# Mutating a minibinder against a bacterial glyoxalase-like domain protein

The target is a glyoxalase-like domain protein from bacteria.

Target sequence: MQTHYLEIVTPDVDATCSALERIHGTTFSDPQMELGDARIAEMSDGGTIGVRAPMHSAEEAVARPYVLVEDIDAAVEAAREAGGEIALPPMEIPGRGKCAIYLLGGNQFGLWQTLP

Starting binder sequence: MKEEFKKTLKEIVDLKRNGENAIDKIDDLIAFAEEKGYKEELREAVLEYSKENPEVAGGMVLNQILIYFL

Folding the sequences together gives this model.
């Protein structure tokens, strides 16, 4: 199991990025439009962390992991069978593949299928 | 009503493409759909718009509207 993308939603993007740069000795990019203007950094195990602002006033701050999967349709079905509720069906992220979100145990979980 | 929602979604995407703030427009859209009872129609419009416009940089932005309606 590999985290492909870790999405951090926060009203304080630049402050959060600066703190994480100091804590971990990393560097965050400029905003990436296809990731909701997230600023991103590579993680040492091959995953990516992204920090973005809420996209509407009701969006709460969250840390949402997206686990890498080979077949996102099969993974969504497995999540549903395990008792998860599908919040977001598989949808394209331009240039990066497909993502989905499910709810389980009071938390939000992501699934990510990269481009072929 | 779905076509009206898609017009608003296009405006939201255009704002984001121009680096402008879209939060107020998204909040107004959600509030309208809740007040008038069009939650499912808005959800369907977001899904259809994203399918029809997969190259649009706003695709991930619009997906967050869907989570709000869960």
């Amino acid at each position: 199991m590999q985290t492909h993308y870790l999405e951090i939603v926060t009203p304080d993007v630049d402050a959060t990025c600066s703190a994480l740069e100091r804590i971990h000795g990393t560097t965050f990019s400029d905003p990436q439009m296809e990731l909701g203007d997230a600023r991103i950094a590579e993680m040492s195990d091959g995953g990516t962390i992204g920090v973005r602002a809420p996209m509407h006033s009701a969006e709460e701050a969250v840390a949402r992991p997206y686990v890498l999967v080979e077949d996102i349709d099969a993974a969504v079905e497995a999540a549903r069978e395990a008792g998860g509720e599908i919040a977001l069906p598989p949808m394209e992220i331009p240039g990066r593949g497909k993502c989905a979100i499910y709810l389980l145990g009071g938390n939000q979980f992501g699934l990510w299928q990269t481009l072929p | 009503m779905k076509e009206e929602f898609k017009k608003t979604l296009k405006e939201i995407v255009d704002l984001k493409r121009n680096g402008e703030n879209a939060i107020d427009k998204i909040d107004d859209l959600i509030a309208f759909a809740e007040e008038k009872g069009y939650k499912e129609e808005l959800r369907e419009a977001v899904l259809e718009y994203s399918k029809e416009n997969p190259e649009v940089a706003g695709g991930m932005v619009l997906n967050q509207i869907l989570i709000y309606f869960l």

Every structure and every shift in binding described here is a computational prediction, unconfirmed by measurement.

1. Which way does binding move when the starting binder takes I23L, R43E and V61T? Neither way, according to the prediction. The mutations reshape a hydrophobic side chain in helix 2, reverse a charge in helix 3 and add a hydroxyl in helix 4. Neither version can be placed reliably on the target, so there are no contacts to compare, and the starting design remains the baseline.

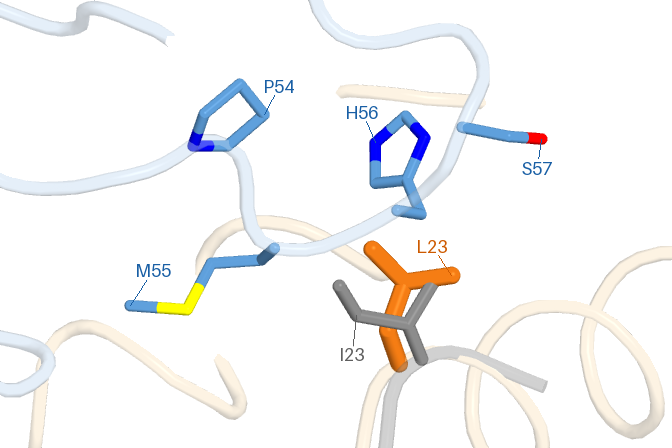
I23L near target P54, M55, H56 and S57, with the old side chain in gray, the new one in orange and target residues in blue. Dashes in these pictures mark polar contacts in a single prediction; the text counts only contacts that most of the models share.

2. Is the binder improved by Y68H? It appears not; predicted binding stays about the same. The new histidine in helix 4 rests against target H56, whereas the tyrosine version has no dependable placement. That contact alone seems too little to make a difference, and the baseline keeps Y68.

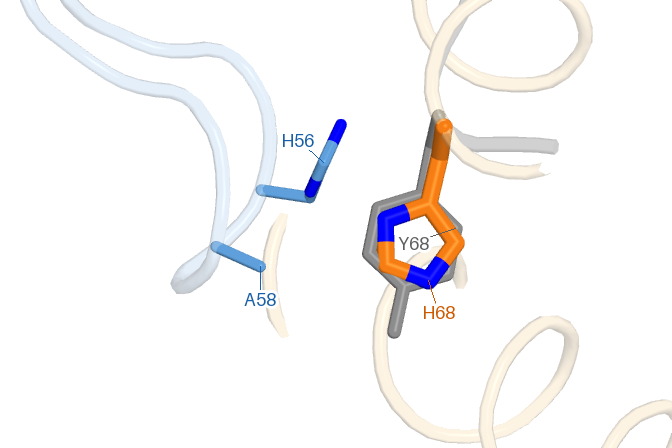
Y68H beside target H56 and A58.

3. Are I23F, Q64E and I67F likely to make the binder stickier? Yes, it is predicted to bind better, and this becomes the baseline. The binder now has a defined seat. Its F23, in helix 2, lies along the target loop of M55, H56 and S57. In helix 4, E64 forms a salt bridge with target R52, hydrogen-bonds to H56 and touches M55, despite the like-charged target E59 close by. Binder F67 covers target A87, I101 and Q108, a largely nonpolar strand surface that suits an aromatic ring. This trial cannot divide the credit among the three mutations.

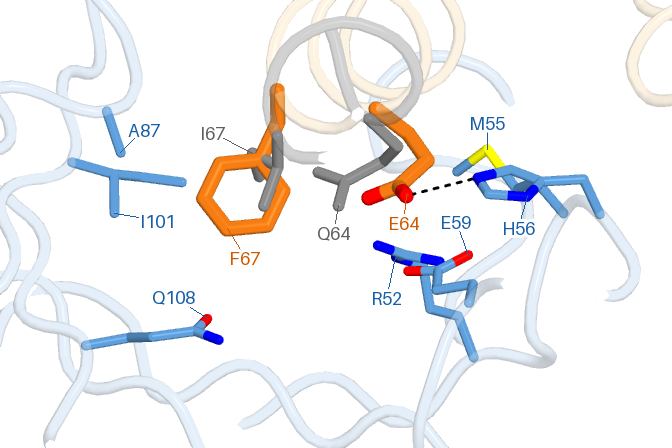
Q64E and I67F with target R52, M55, H56, E59, A87, I101 and Q108.

4. Would M60K, V61I and N63D count as affinity maturation? No, they erode predicted affinity severely and are discarded. All sit in helix 4. In the baseline, M60 nestles against target L35, I93 and W112 while its backbone hydrogen-bonds to that of target E34. Binder V61 meets target M55, and binder N63 meets target L88 and M91. The variant loses its defined placement, plausibly because lysine and aspartate bring charges to greasy surfaces that cannot replace the water around them.

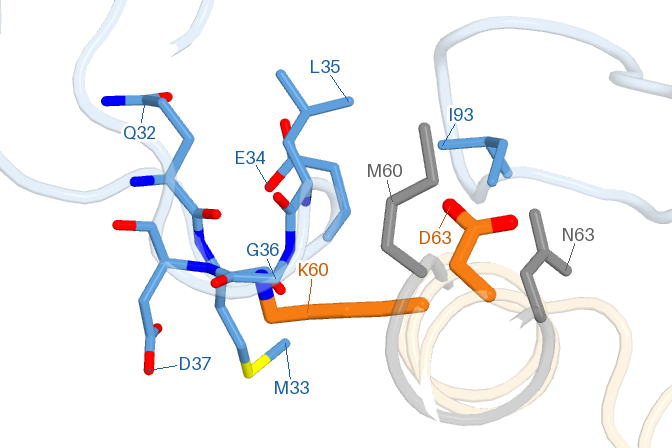
M60K and N63D, laid onto the baseline's pose, near target E34, L35, D37 and I93.

5. In which direction do S50D, G58R and M60F shift binding? Downward: predicted binding deteriorates, and the baseline stands. Before the change, S50 in helix 3 only grazes target M91, and the binder's loop residue G58 has no lasting contact. Afterward, no reliable complex emerges. A rigid phenylalanine may fit poorly where flexible methionine reaches target L35 and W112, but the new charges or the lost glycine could also be responsible.

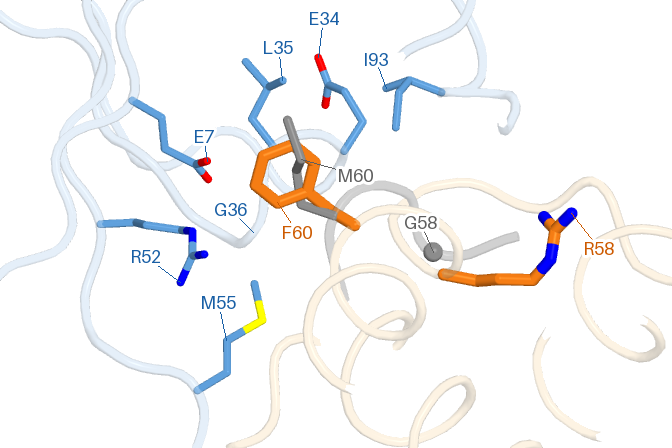
M60F and G58R with target E7, E34, L35, R52, M55 and I93.

6. Do D27F, G58Q and L70Q improve the binder? It appears not; modelled binding worsens and the placement becomes uncertain. Baseline D27, in helix 2, hydrogen-bonds to target S57, including its backbone, which a phenylalanine side chain cannot do. Glutamine also replaces the flexible loop glycine and the terminal leucine that leans on target A87. Any of these losses could matter, and none of the mutations is kept.

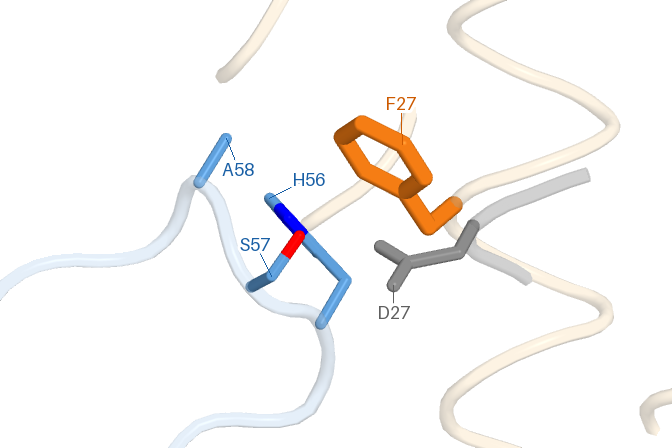
D27F beside target H56, S57 and A58.

7. Is N63Y likely to make the binder stickier? No, the prediction is less sticky, so the asparagine stays. Tyrosine retains the contacts with target L88 and M91, reaches C99 and I101, and hydrogen-bonds to the target backbone at P89 and C99. Meanwhile, binder L66 loses its hold on target P89 and M91. The large ring may prop the neighboring part of helix 4 away, so that gains at one residue come at the expense of the whole interface.

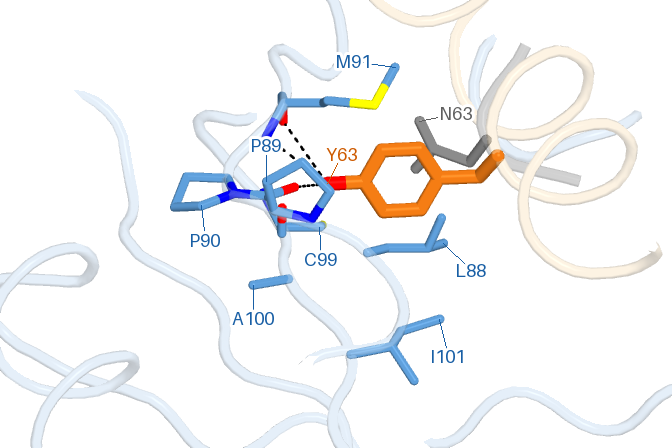
N63Y among target L88, P89, M91, C99 and I101.

8. Would I26V, L47I and E64K mature the binder's affinity? No, computed affinity falls sharply, and the variant, which has no clear docking position, is dropped. In the baseline, I26 in helix 2 touches target H56, and L47 in helix 3 skims target P89 and M91. Their replacements are conservative, whereas E64K puts a positive charge where glutamate pairs with target R52. Repulsion is a reasonable suspect, though this trial does not isolate it.

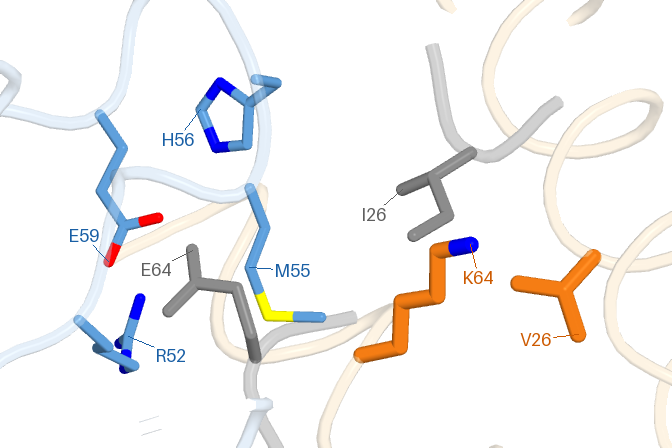
E64K and I26V with target R52, M55, H56 and E59.

9. Where does binding go with I26K, G59R and N63F? Steeply downward in the prediction, leaving the baseline as it is. The variant cannot be docked with any certainty. Lysine replaces a hydrophobic contact with target H56, and arginine adds bulk to a binder loop that passes close to target E34, E92, I93 and P94. Phenylalanine at binder position 63 may also crowd target L88 and M91, as tyrosine seems to.

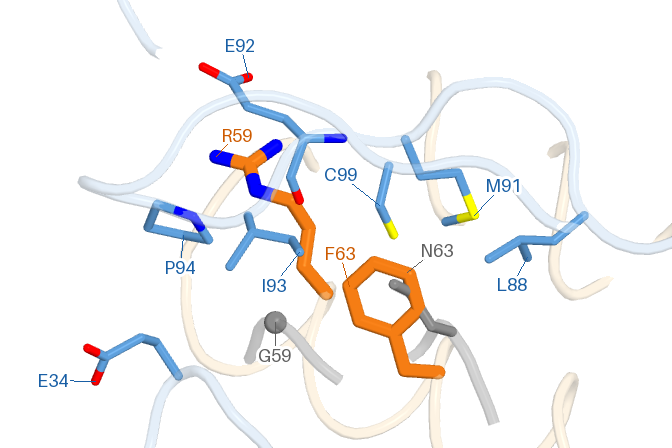
N63F and G59R near target E34, L88, M91, E92, I93 and P94.

10. Is the binder improved by V46Y? Apparently not; predicted binding weakens, and valine is retained. V46 sits in helix 3 and just brushes target M91, while the tyrosine variant has no trustworthy placement. So faint a contact does not explain the loss, although a much larger side chain might disturb how the binder's own helices fit together.

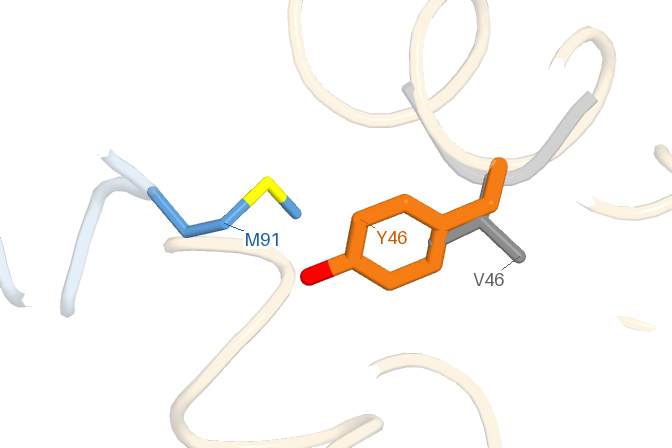
V46Y, laid onto the baseline's pose, near target M91.

11. Should L70H make the binder stickier toward the target? Yes, it is predicted to be much stickier, and it becomes the baseline. At the binder's C-terminal tip, leucine contacts target A87, while histidine keeps that contact and extends to target L103. Its flat, partly polar ring may suit this end of the strand surface. The salt bridge from binder E64 to target R52 disappears, so a large predicted gain is possible without it.

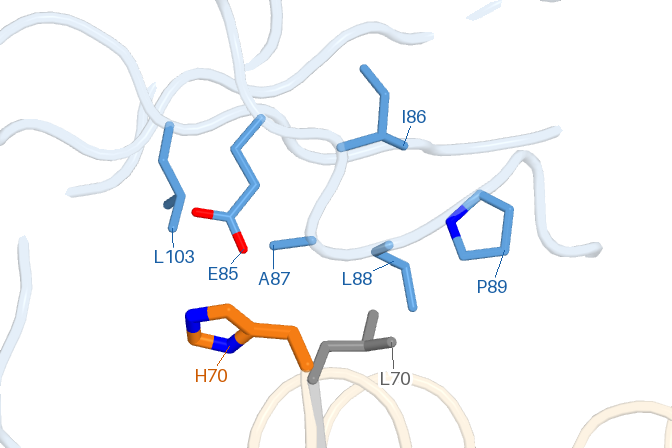
L70H with target E85, A87, L88 and L103.

12. Would F67H be an affinity-maturing mutation? No, it erodes modelled affinity, and F67 stays. Histidine still meets target A87 and I101 but no longer reaches Q108, and binder R17 in helix 1 parts from target M33. The salt bridge between binder E64 and target R52 returns without rescuing the variant. This patch probably prefers the larger, more hydrophobic ring.

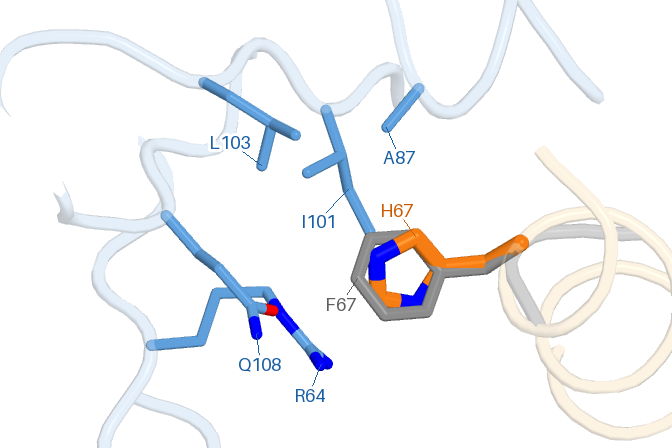
F67H against target R64, A87, I101, L103 and Q108.

13. Which way do M60Y, Y68W and H70I push binding? Far downward, by prediction, so all are set aside. Baseline M60 contacts target Y5, E7, L35, I93 and W112. Tyrosine trades these, and the backbone hydrogen bond to target E34, for contact with G36 alone. Binder W68 only skirts target H56 and A58, where Y68 sits firmly, while binder I70 keeps target A87 and L103 and adds Q108. Binder R17 also slips from target M33, and binder D27 and E64 lose interactions with target H56. A ring that does not fit at position 60 is a plausible cause, but removing the beneficial H70 may matter too.

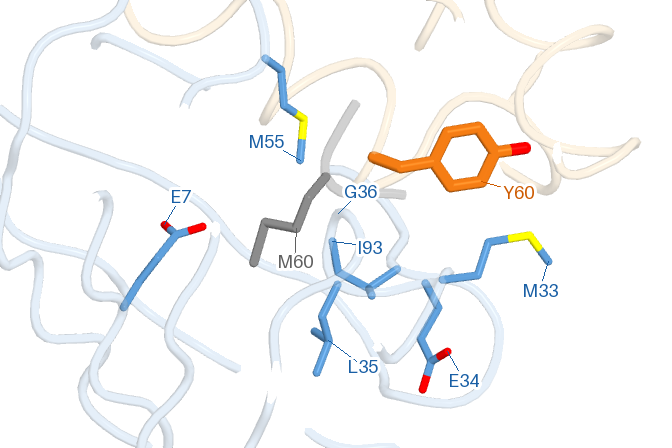
M60Y near target E7, M33, E34, L35, G36 and I93.

14. Is the binder improved by A57G and N63A? It appears so; predicted binding strengthens, and both enter the baseline. The binder's loop position 57 stays in glancing contact with target P94. Alanine at 63 keeps target L88 and gives up M91. Elsewhere, binder E64 regains its salt bridge with target R52, and binder M60 leaves target I93. A smaller side chain and a more flexible loop may let helix 4 settle better, though neither mutation is tested alone.

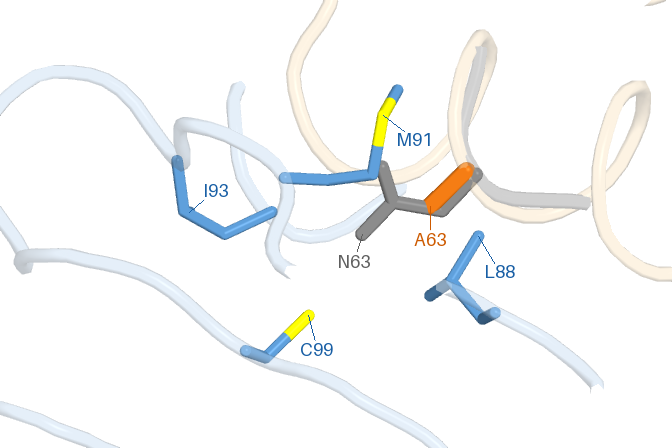
N63A beside target L88, M91, I93 and C99.

15. Are F23Y, D27V and V46A likely to give a stickier binder? No, it is expected to be less sticky, and the baseline holds. Valine at 27 still touches target H56 but loses aspartate's hydrogen bonds to S57, while binder Y23 makes its own bond to that serine's backbone. Binder A46 falls short of target M91, and binder L66 leaves target P89. New contacts from binder M60, L62 and F67 to target M55, M91 and L103, respectively, do not compensate. As in trial 6, losing D27 is a possible but unisolated cause.

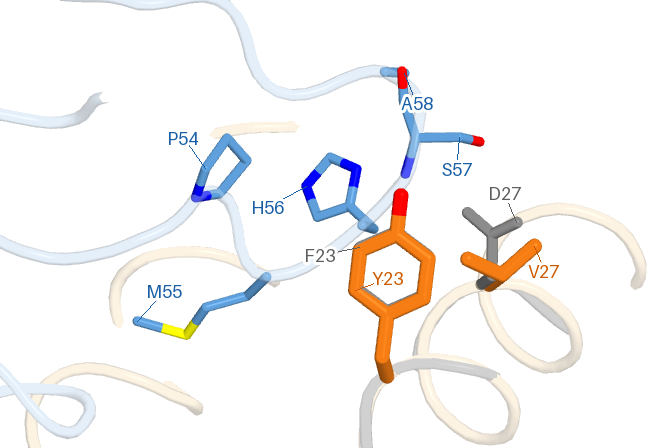
F23Y and D27V along target P54, M55, H56, S57 and A58.

16. Would F23I be considered affinity-maturing? No, predicted affinity stays about flat, so F23 remains. Restoring the original isoleucine leaves only light contact with the target loop from P54 to S57, while binder M60 picks up target M55. The ring seems dispensable in this setting, which suggests that the gain in trial 3 owes more to Q64E, I67F or both.

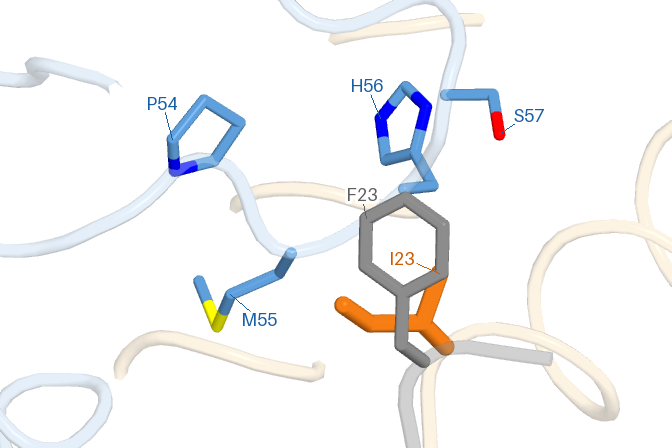
F23I next to target P54, M55, H56 and S57.

The best design overall comes from trial 14 and carries I23F, A57G, N63A, Q64E, I67F and L70H. It is predicted to bind far better than the start, with a confidently modelled interface.

Final binder sequence: MKEEFKKTLKEIVDLKRNGENAFDKIDDLIAFAEEKGYKEELREAVLEYSKENPEVGGGMVLAEILFYFH

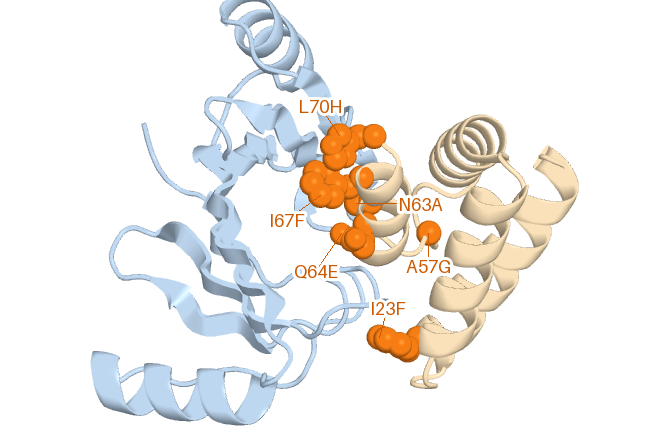
The whole final complex, with the target in pale blue, the binder in pale orange and side chains that differ from the start as orange spheres.

The predictions favor a binder that grips this target mainly through helix 4 and its tip. They favor flexible methionine at 60 against target E7, L35 and W112, phenylalanine at 67 over target A87 and I101, and histidine at 70 reaching target L103. Single mutations support the last two choices directly. Grouped mutations point to glutamate at 64, facing target R52 and H56, and to a small residue at 63, beside binder L66 on the target's L88, P89 and M91 surface.

The target loop from M55 to A58 is the other main foothold. There the models favor a hydrogen-bond acceptor, aspartate, at binder position 27 for target S57, with binder I26, I30 and Y68 around target H56 and binder V61 on target M55. Binder position 23 accepts phenylalanine or isoleucine. From helix 1, K16 and R17 lie against target M33, and K16 pairs with target D37.

The predictions disfavor tyrosine at binder positions 46 and 63 and histidine at 67. With less certainty, because these mutations come in groups, they also argue against charges or aromatic rings at 60 and 63, a positive charge at 64, and hydrophobic replacements for D27.